Designing an antibody Fv against a DNA polymerase V subunit

The target is the translesion error-prone DNA polymerase V autoproteolytic subunit from Chitinophaga.

Target sequence: MEALKWSEPNMTLPYFDTSIAAGLPSPAFDNEQETIDLSRIIPTDARNTFIVRVKGDSMSEAHIPDGCLAVVDRSIRPSTGDIIVGTLNGEFTIKRLVKAGRNWVLHPENPFHKPVMITDDADFQVWGIVTAVIVDMRK

Starting Fv, numbered sequentially along each chain: VH: QVQLQQSGPELVKPGASVKISCKASGYTFTKRTMSWVKQRPGEGPEWIGRISPRPGFTSSTGKFKDKATLTADKSSNTAYIHLSSLTSEDSAVYFCARSGFRRSHDYWGQGTTLTVSS VL: DIQMTQSPASLSASVGEAVTITCRLSENDDFSVAWYQQKQGKSPQLLVYRDNKLKEGVPSRFSGSGSGTQFSLKINSLQPEDFGTYYCQHSDLWEWTFGGGTKLEIK

Backbone model:
Amino acid sequence: MEALKWSEPNMTLPYFDTSIAAGLPSPAFDNEQETIDLSRIIPTDARNTFIVRVKGDSMSEAHIPDGCLAVVDRSIRPSTGDIIVGTLNGEFTIKRLVKAGRNWVLHPENPFHKPVMITDDADFQVWGIVTAVIVDMRK
Amino acid sequence: QVQLQQSGPELVKPGASVKISCKASGYTFTKRTMSWVKQRPGEGPEWIGRISPRPGFTSSTGKFKDKATLTADKSSNTAYIHLSSLTSEDSAVYFCARSGFRRSHDYWGQGTTLTVSS
Amino acid sequence: DIQMTQSPASLSASVGEAVTITCRLSENDDFSVAWYQQKQGKSPQLLVYRDNKLKEGVPSRFSGSGSGTQFSLKINSLQPEDFGTYYCQHSDLWEWTFGGGTKLEIK
């Protein structure tokens, strides 16, 4: 498993709101091209943002497939429902963190994987919170 | 038996850096996190942070984010703390401690005294 | 950010007495507390984990209790070797925090 520090890309790209285009096609809307700044979509505090390559399919139903890149923010404190990156007994893990009563559970988002209760004997460390995923749709 | 053996005392000048080691034995080093703790004379322990030796993930309080860097060498079963830009406020005993056992620190190194004086 | 308050800061007692040391969290996060003893010049040693479980080898005169935001360490029938400083410790998924300590001295 590898964690790469987020470099500071600053990229503004053309943006098209397909919900407007799907509803009312109008020539008046052709006069100005909207843009979007990718740094506003993906947090850009380089000191706290990292990229981790995902291995395995335990989060596939959360749209985090094997081989994708997870954007991880290390400044966010974990809460129930967050998708976290961390270690359990020395091993990398990426799972949804769920509080069940007094216990925390690492919940996969794949029915072929089993939840893992964080027992009192486990050494569990949250490293950061997944805020975005980048999937290369080609090859 | 679990043992954590720290490097010896350090006497350094302000502005310098120091690296303190903690060699672990008696357990599988990569399966447990290692904490570092600062204790000034007459004060209580202050948790600096901890490291998972594999994959090298660390966590620390914000107070120490720019002061302390935690690393581990899996081949020698040794954890390190690197302290930079030293001032007299950094004079303390520094402990390594194995963490994660039932949300506690179950084994401690003997401590390394750091003295920062001009 | 959970604040930890340990009291009293110091305590004098005679051999054979019972003493109680308290640790209070600013809010309940459902995580547990551990207790440590530190002799002068030595590293801290784990006494109690998960609020009320004694580490192997710790005498039964030590007991931990508490839940929610208030936790205690009790020493029944104090012995001469029980001198030292006692610390509580809390951890959540993110940080580990020690209390300010209680210095236990013989009267």
């Amino acid at each position: 498993m590898e964690a790469l520090k987020w470099s500071e890309p600053n990229m503004t790209l053309p943006y098209f709101d397909t919900s407007i285009a799907a509803g009312l096609p109008s020539p008046a809307f052709d006069n100005e091209q909207e843009t979007i700044d990718l740094s506003r979509i993906i947090p850009t505090d380089a000191r706290n943002t990292f990229i981790v390559r995902v291995k395995g399919d335990s989060m596939s139903e959360a749209h985090i497939p094997d081989g994708c890149l997870a954007v991880v923010d290390r400044s966010i404190r974990p809460s129930t429902g967050d998708i976290i990156v961390g270690t359990l007994n020395g091993e990398f893990t990426i799972k949804r963190l769920v509080k069940a009563g007094r216990n925390w559970v690492l919940h996969p988002e794949n029915p072929f994987h089993k939840p893992v209760m964080i027992t009192d004997d486990a050494d569990f460390q949250v490293w950061g919170i997944v805020t975005a995923v980048i999937v290369d749709m080609r090859k | 038996q679990v043992q954590l053996q720290q490097s010896g005392p350090e006497l350094v000048k302000p502005g310098a850096s120091v690296k303190i080691s903690c060699k672990a034995s008696g357990y599988t080093f990569t399966k447990r996190t290692m904490s570092w703790v600062k204790q000034r004379p007459g004060e209580g322990p202050e948790w600096i942070g901890r490291i998972s030796p594999r994959p090298g993930f660390t966590s620390s309080t914000g107070k120490f984010k720019d002061k302390a860097t935690l690393t581990a060498d899996k081949s020698s079963n040794t954890a390190y703390i690197h302290l930079s830009s030293l001032t007299s406020e950094d004079s303390a005993v520094y402990f390594c401690a194995r963490s994660g056992f039932r949300r506690s620190h179950d084994y401690w190194g003997q401590g390394t005294t750091l003295t920062v004086s001009s | 950010d959970i604040q930890m308050t340990q009291s009293p800061a110091s305590l004098s007692a005679s051999v054979g007495e019972a003493v109680t040391i308290t640790c209070r969290l600013s809010e309940n996060d459902d995580f547990s507390v551990a207790w440590y003893q530190q002799k002068q010049g030595k590293s801290p040693q784990l006494l109690v984990y998960r609020d009320n479980k004694l580490k192997e080898g710790v005498p039964s005169r030590f007991s931990g209790s508490g839940s929610g935001t208030q936790f205690s360490l009790k020493i029944n029938s104090l012995q001469p070797e029980d001198f030292g400083t006692y610390y509580c410790q809390h951890s959540d998924l993110w940080e580990w925090t020690f209390g300010g300590g209680t210095k236990l001295e013989i009267k």

All structures, and all verdicts on whether a change strengthens, weakens or maintains binding, are computed rather than measured.

What happens when the starting design, the first baseline, takes VH R32F, F57Y and F101Y?

It ranks far lower, and the changes are dropped. In the baseline, VH Phe57 in CDR-H2 lies against a largely hydrophobic target patch including Val85, Phe92 and Trp127, while VH Arg32 and Phe101 only graze the target. The variant has no reliable pose, so contacts cannot explain the loss.

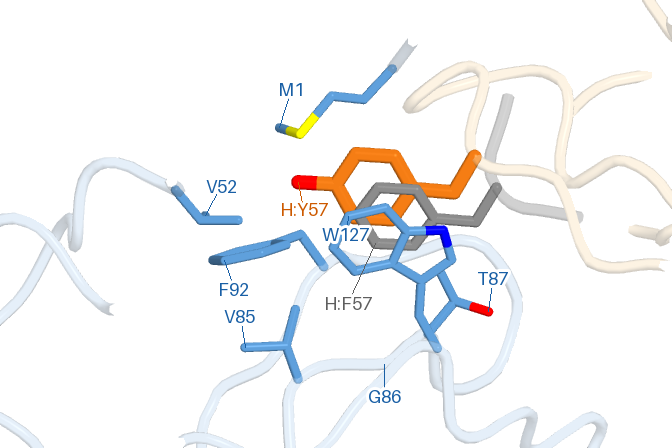
VH F57Y near target Val85, Phe92 and Trp127, with the old side chain gray, the new one orange and target residues blue. Only one of the repeated predictions is pictured each time, with dashes for its possible hydrogen bonds; some don't hold up in repeat predictions, and the text doesn't count them.

How does VH F57Y fare alongside VH G100A and R102Q?

The combination is computed to be unfavorable. VH Tyr57 keeps only target Phe92 and Trp127, and VH Gln102 loses the arginine's salt bridge to target Asp121 and backbone hydrogen bond to Asp120. VH Ala100 makes no lasting contact, and the pose shifts. Removing a positive charge beside this acidic loop may contribute.

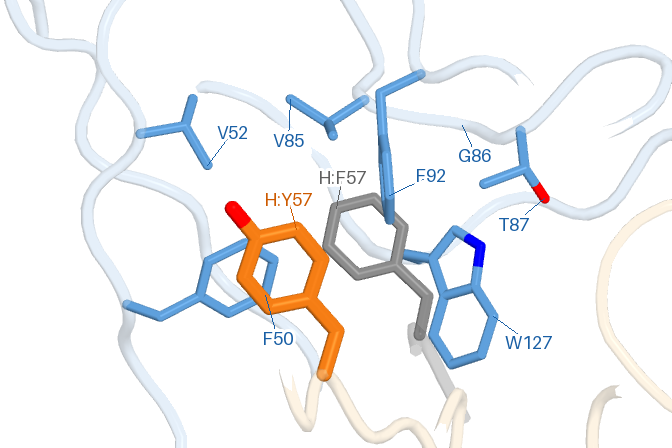
VH F57Y beside target Val85, Thr87, Phe92 and Trp127.

What do VH T30F and R103K do?

They leave the ranking about level, and the baseline stays. VH position 30 skims the target near Gly90 with either side chain, while VH Lys103 gives up only faint contacts with target Ile118 and Asp120. Both positions appear peripheral in this pose.

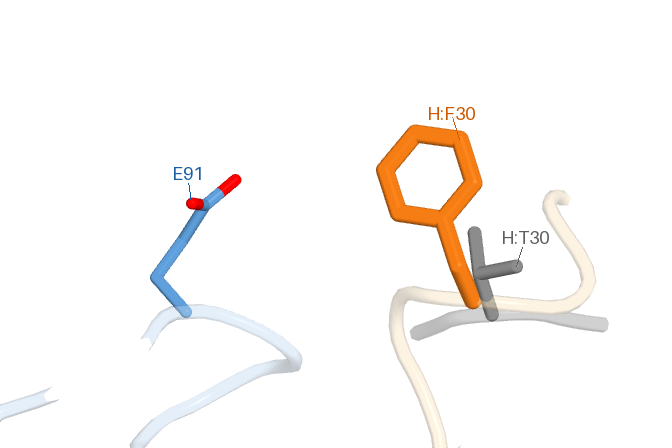
VH T30F near target Glu91.

Where does a design with VH T30Y, R32K and S52T rank?

It ranks lower and is set aside. VH positions 30 and 32 remain marginal, and VH Thr52 hydrogen-bonds to target Thr87 just as serine does. VH Thr33 stops packing against target Asp123, but the contacts do not show which change is responsible.

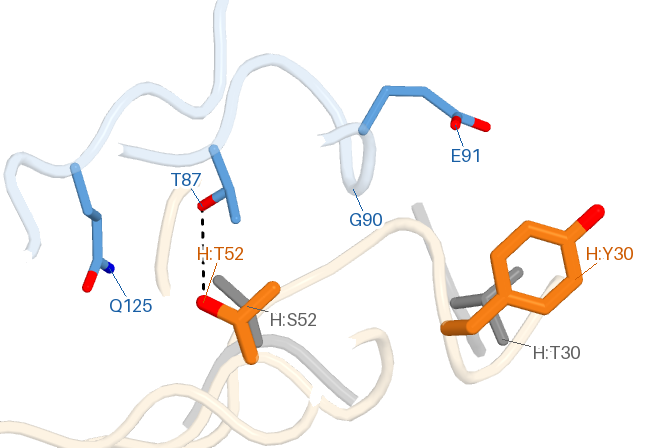
VH S52T and T30Y with target Thr87, Gly90, Glu91 and Gln125.

What follows from VH R54K and F57L together with VL F31Y?

The score is essentially unchanged, and none is kept. VH Lys54 preserves the salt bridge to target Glu91. The smaller VH Leu57 reaches only Thr87 and Trp127 of the target patch, while VL Tyr31 adds a hydrogen bond to target Trp104. Gains and losses may cancel.

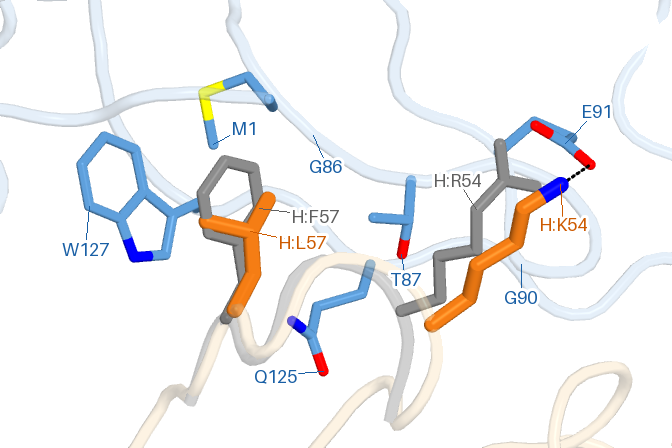
VH F57L and R54K with target Thr87, Glu91 and Trp127.

How do VH R32H and T33K, neighbors in CDR-H1, affect the design?

The result is far inferior by the score and is discarded. In the baseline, VH Thr33 hydrogen-bonds to target Asp123 through both backbone and side chain, whereas VH Arg32 hardly reaches it. Lysine may be too long for this close fit despite its complementary charge, though no dependable pose is available to show it.

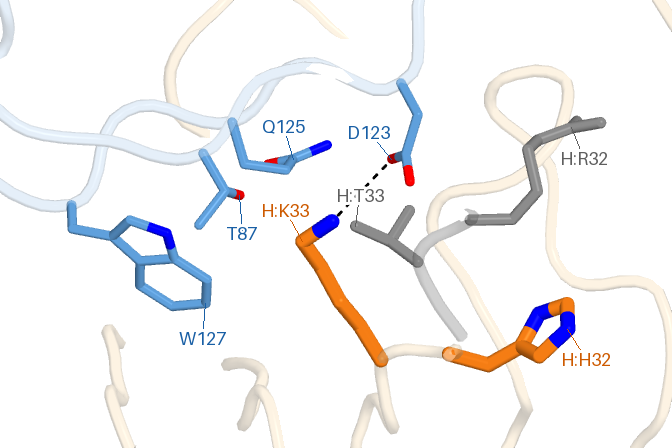
VH T33K and R32H near target Asp123, Gln125 and Trp127.

What if VH F57Y is paired with VH R54Q?

The pair ranks lower, so the baseline holds. Neutral VH Gln54 loses the salt bridge to target Glu91. VH Tyr57 still occupies the hydrophobic patch, but VH Arg50 trades its bonds to target Asp123 and Phe124 for contacts with Val126 and Trp127. Every design with VH Tyr57 ranks lower, suggesting that a hydroxyl suits the patch poorly, although it is never tested alone.

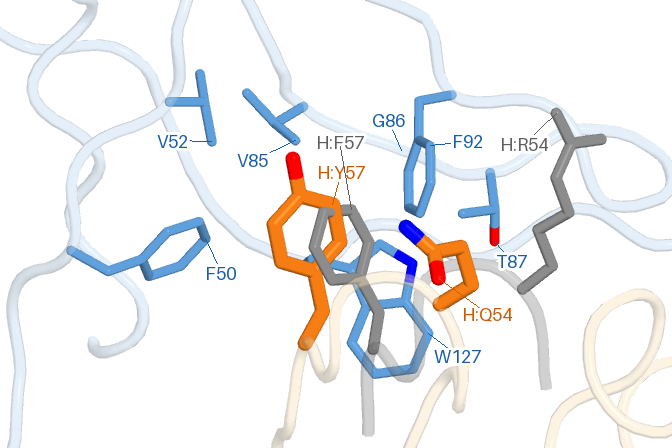
VH F57Y and R54Q with target Phe50, Val52, Val85, Phe92 and Trp127.

What comes of combining VH R54K with VL L93F?

This design ranks higher and becomes the baseline. In CDR-L3, VL Phe93 keeps leucine's contacts with target Leu97, Trp104 and Phe124, extends to Ile118 and Val126, and forms a backbone hydrogen bond with Val126. VH Lys54 retains the salt bridge to target Glu91 and also packs against it. The larger ring plausibly fills its hydrophobic site better, but this round does not separate the two changes.

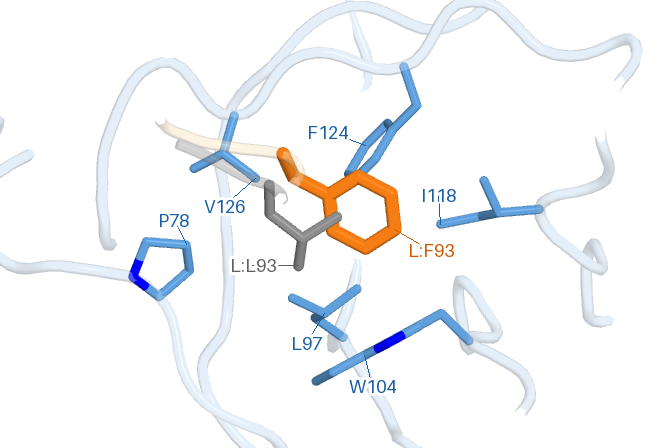
VL L93F among target Leu97, Trp104, Ile118, Phe124 and Val126.

How does this baseline respond to VH P55H, S99R and S104G?

The set is computed to be favorable, and all three are carried forward. VH Pro55 rests against target Thr87, whereas histidine, which can donate and accept hydrogen bonds, engages the backbone of target Gly90 and Phe92. VH Ser99 only brushes target Asp123, but the longer arginine hydrogen-bonds to Gln125.

VH position 104 has no stable contact before or after, so any effect of glycine is probably on loop shape. Elsewhere, VH Ser52 leaves target Thr87 and joins VH Thr33 and Arg50 against target Trp127. The credit belongs to the set as a whole.

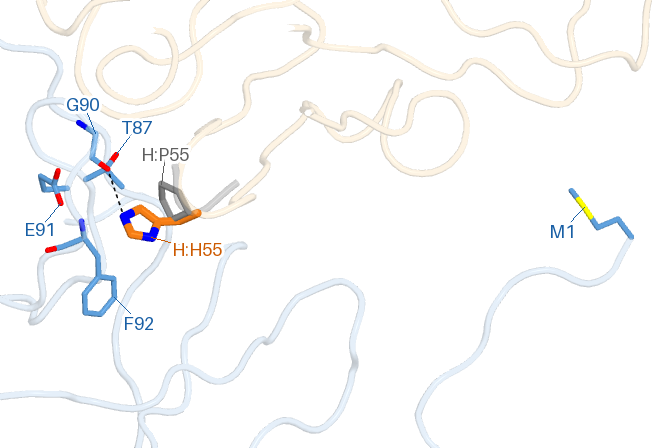
VH P55H beside target Thr87, Gly90, Glu91 and Phe92.

What is the effect of VH R99Q and G100K in CDR-H3?

The design ranks far lower, and neither change is kept. VH Gln99 still hydrogen-bonds to target Gln125 but no longer packs against it. The backbone bond from VH Gly100 to that same glutamine disappears as the lysine engages target Asp121 instead. This stretch may need a very small residue to lie close to the target strand.

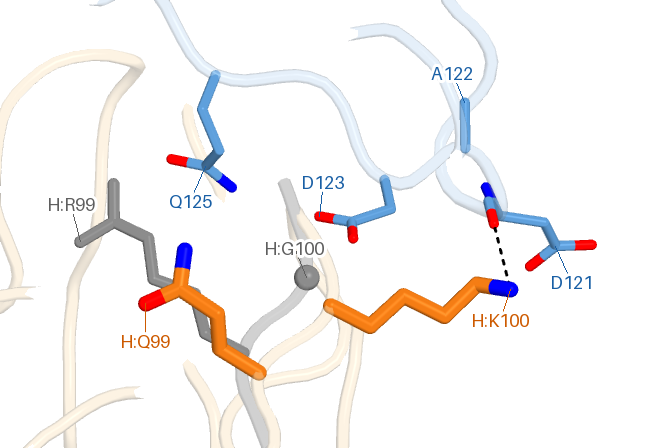
VH G100K and R99Q with target Asp121, Ala122, Asp123 and Gln125.

How do VH I51M and S52P fare with VL D29Y?

They are computed to be strongly unfavorable and are dropped. VH Pro52 loses serine's packing against target Trp127, and VH Met51 loses a faint contact there. VL Tyr29 touches target Arg77 in place of aspartate's salt bridge to Lys99. VH Thr33 and Arg50 also leave target Trp127, so proline may be distorting the surrounding fit.

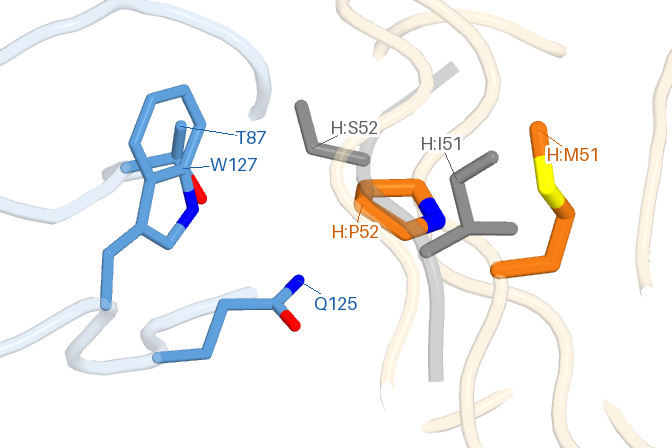
VH S52P and I51M near target Thr87, Gln125 and Trp127.

What results from VH S59M plus VL W94N?

By the score, the variant is far inferior, and the baseline stands. VL Trp94 spreads across target Arg74, Ile76, Arg77 and Pro78 and the strand from Val126 to Gly128. Small, polar asparagine merely skims part of that surface. VH Met59 also loses serine's contact with target Trp127, so reduced packing at both sites is a likely cause.

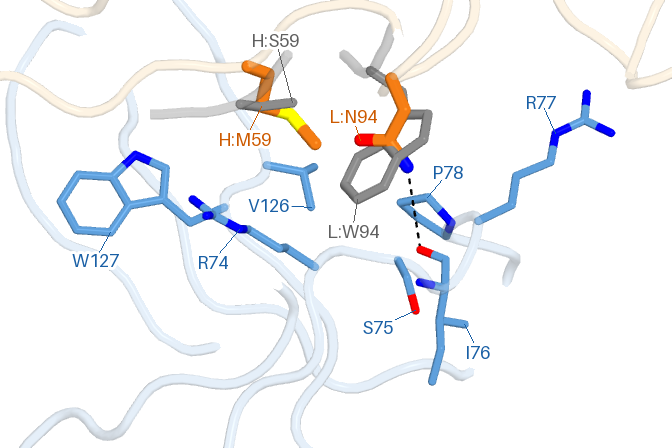
VL W94N and VH S59M with target Arg74, Ile76, Arg77, Pro78 and Trp127.

And what about VL W94Y with VH R99L?

The ranking is about the same, and the baseline is retained. VL Tyr94 covers much of tryptophan's footprint and adds a hydrogen bond to the backbone of target Ile76, suggesting that another large aromatic can serve. VH Leu99 cannot make arginine's hydrogen bond to target Gln125. New bonds elsewhere, including VL Arg50 to target Asn103, may compensate.

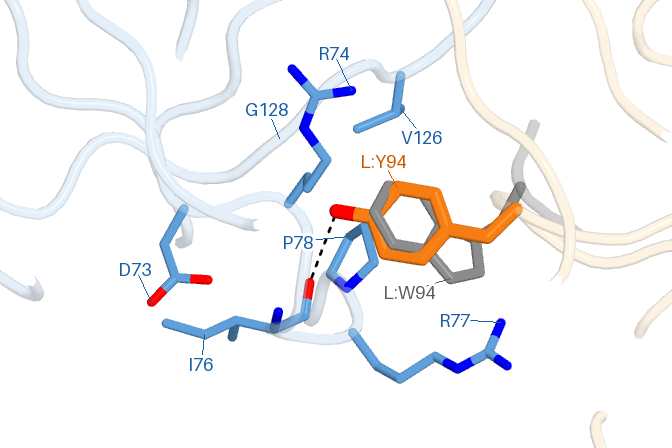
VL W94Y against target Arg74, Ile76, Arg77, Pro78 and Val126.

Where do VH R50H and R102D leave the design?

It ranks far lower and is not carried on. The shorter VH His50 still touches target Gln125 but loses arginine's hydrogen bonds to Gln125 and Val126 and its packing against Trp127. VH Asp102 puts a negative charge beside target Asp120, where there was a salt bridge. Lost reach and charge repulsion probably outweigh the removal of a like charge near the target's own Arg102.

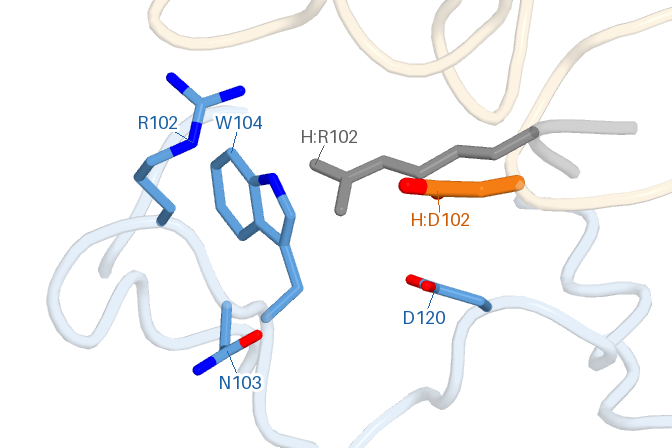
VH R102D near target Arg102, Asn103, Trp104 and Asp120.

What does a round with VH F101N and VL S32T yield?

The pair is computed to be unfavorable and is left behind. Although marginal in the starting design, VH Phe101 in this baseline nestles against target Trp104, Ile118 and Phe124 and shares a backbone hydrogen bond with Ala122. Asparagine only grazes the target's acidic loop. VL Thr32 loses just a faint contact, making the missing ring the likelier cause.

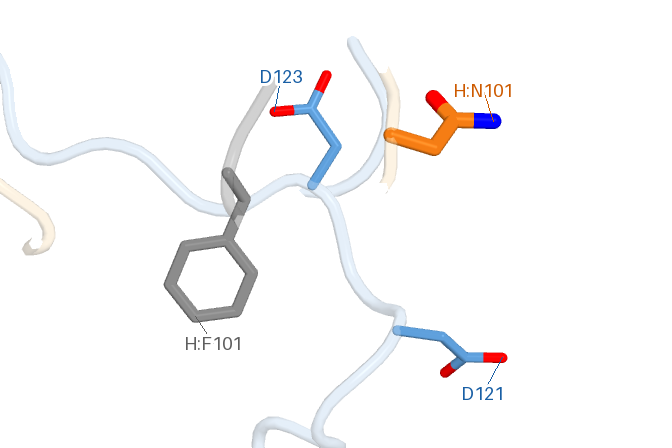
VH F101N near target Asp121 and Asp123, with the old binder laid onto the new pose.

How do VL D29P and K53S compare with the baseline?

They score about the same and are not adopted. VL Pro29 gives up the salt bridge to target Lys99, and VL Ser53 loses a glancing contact with target Asp120. That bridge seems dispensable, perhaps because VL Asp30 also pairs with the same lysine, or because VL Arg50 gains a bridge to target Asp121.

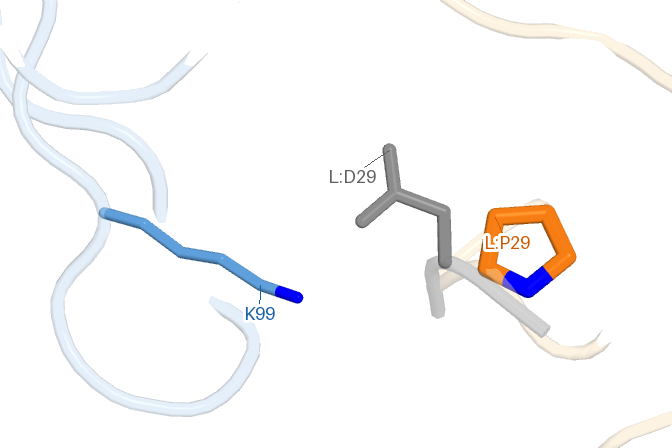
VL D29P near target Lys99.

What happens with VH T33R and R103K?

The design ranks far lower, and the baseline remains. There, VH Thr33 hydrogen-bonds to target Asp123 and sits against Gln125 and Trp127, while VH Arg103 forms a salt bridge with target Asp121. The variant cannot be placed with confidence. The parallel with VH T33K suggests that long, basic side chains do not fit position 33, though neither is tested alone.

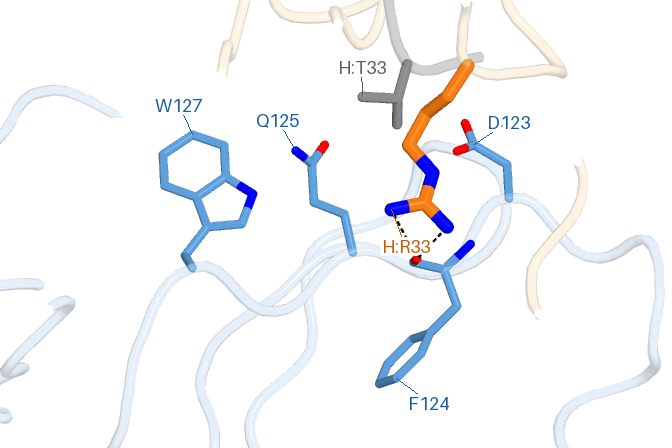
VH T33R with target Asp123, Phe124, Gln125 and Trp127.

The best design overall carries VH R54K, P55H, S99R and S104G with VL L93F. It ranks far higher than the start, and its interface is predicted with confidence.

Final sequence: VH: QVQLQQSGPELVKPGASVKISCKASGYTFTKRTMSWVKQRPGEGPEWIGRISPKHGFTSSTGKFKDKATLTADKSSNTAYIHLSSLTSEDSAVYFCARRGFRRGHDYWGQGTTLTVSS VL: DIQMTQSPASLSASVGEAVTITCRLSENDDFSVAWYQQKQGKSPQLLVYRDNKLKEGVPSRFSGSGSGTQFSLKINSLQPEDFGTYYCQHSDFWEWTFGGGTKLEIK

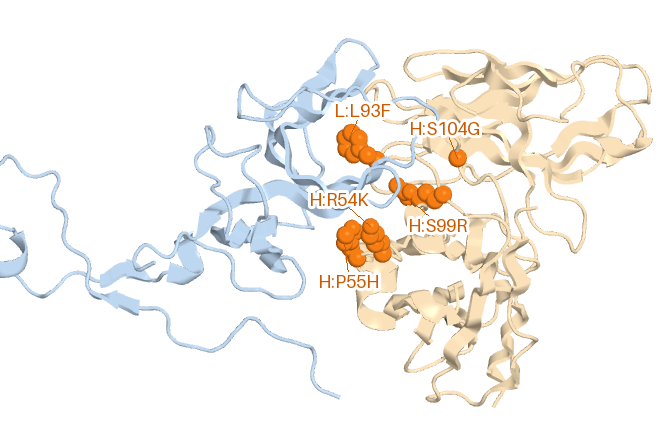
The whole final complex, with the target pale blue, the binder pale orange and side chains that differ from the start as orange spheres.

The predictions favor aromatic side chains on this target's hydrophobic surfaces, although grouped changes make each position's role an inference. VH Phe57 covers the patch around target Phe92 and Trp127. VL Phe93 and VH Phe101 share the surface around target Trp104 and Phe124, and tryptophan or tyrosine at VL 94 spans the target loop from Arg74 to Pro78.

They also favor close hydrogen bonding to target Asp123 through Val126, supplied by compact VH Thr33 and Gly100 and long VH Arg50 and Arg99, the last apparently replaceable. VH His55 bonds to the backbone around target Phe92, and small serines at VH 52 and 59 sit against target Trp127. Around these contacts, basic residues at VH 54, 102 and 103 meet target Glu91, Asp120 and Asp121, while VL aspartates meet target Arg77, Lys99 and Arg102.

The changes to avoid, by these predictions, are long basic residues at VH 33, tyrosine at VH 57, proline at VH 52, histidine at VH 50, added bulk at VH 100, loss of the positive charge at VH 54 or 102, and small polar replacements for the rings at VL 94 and VH 101.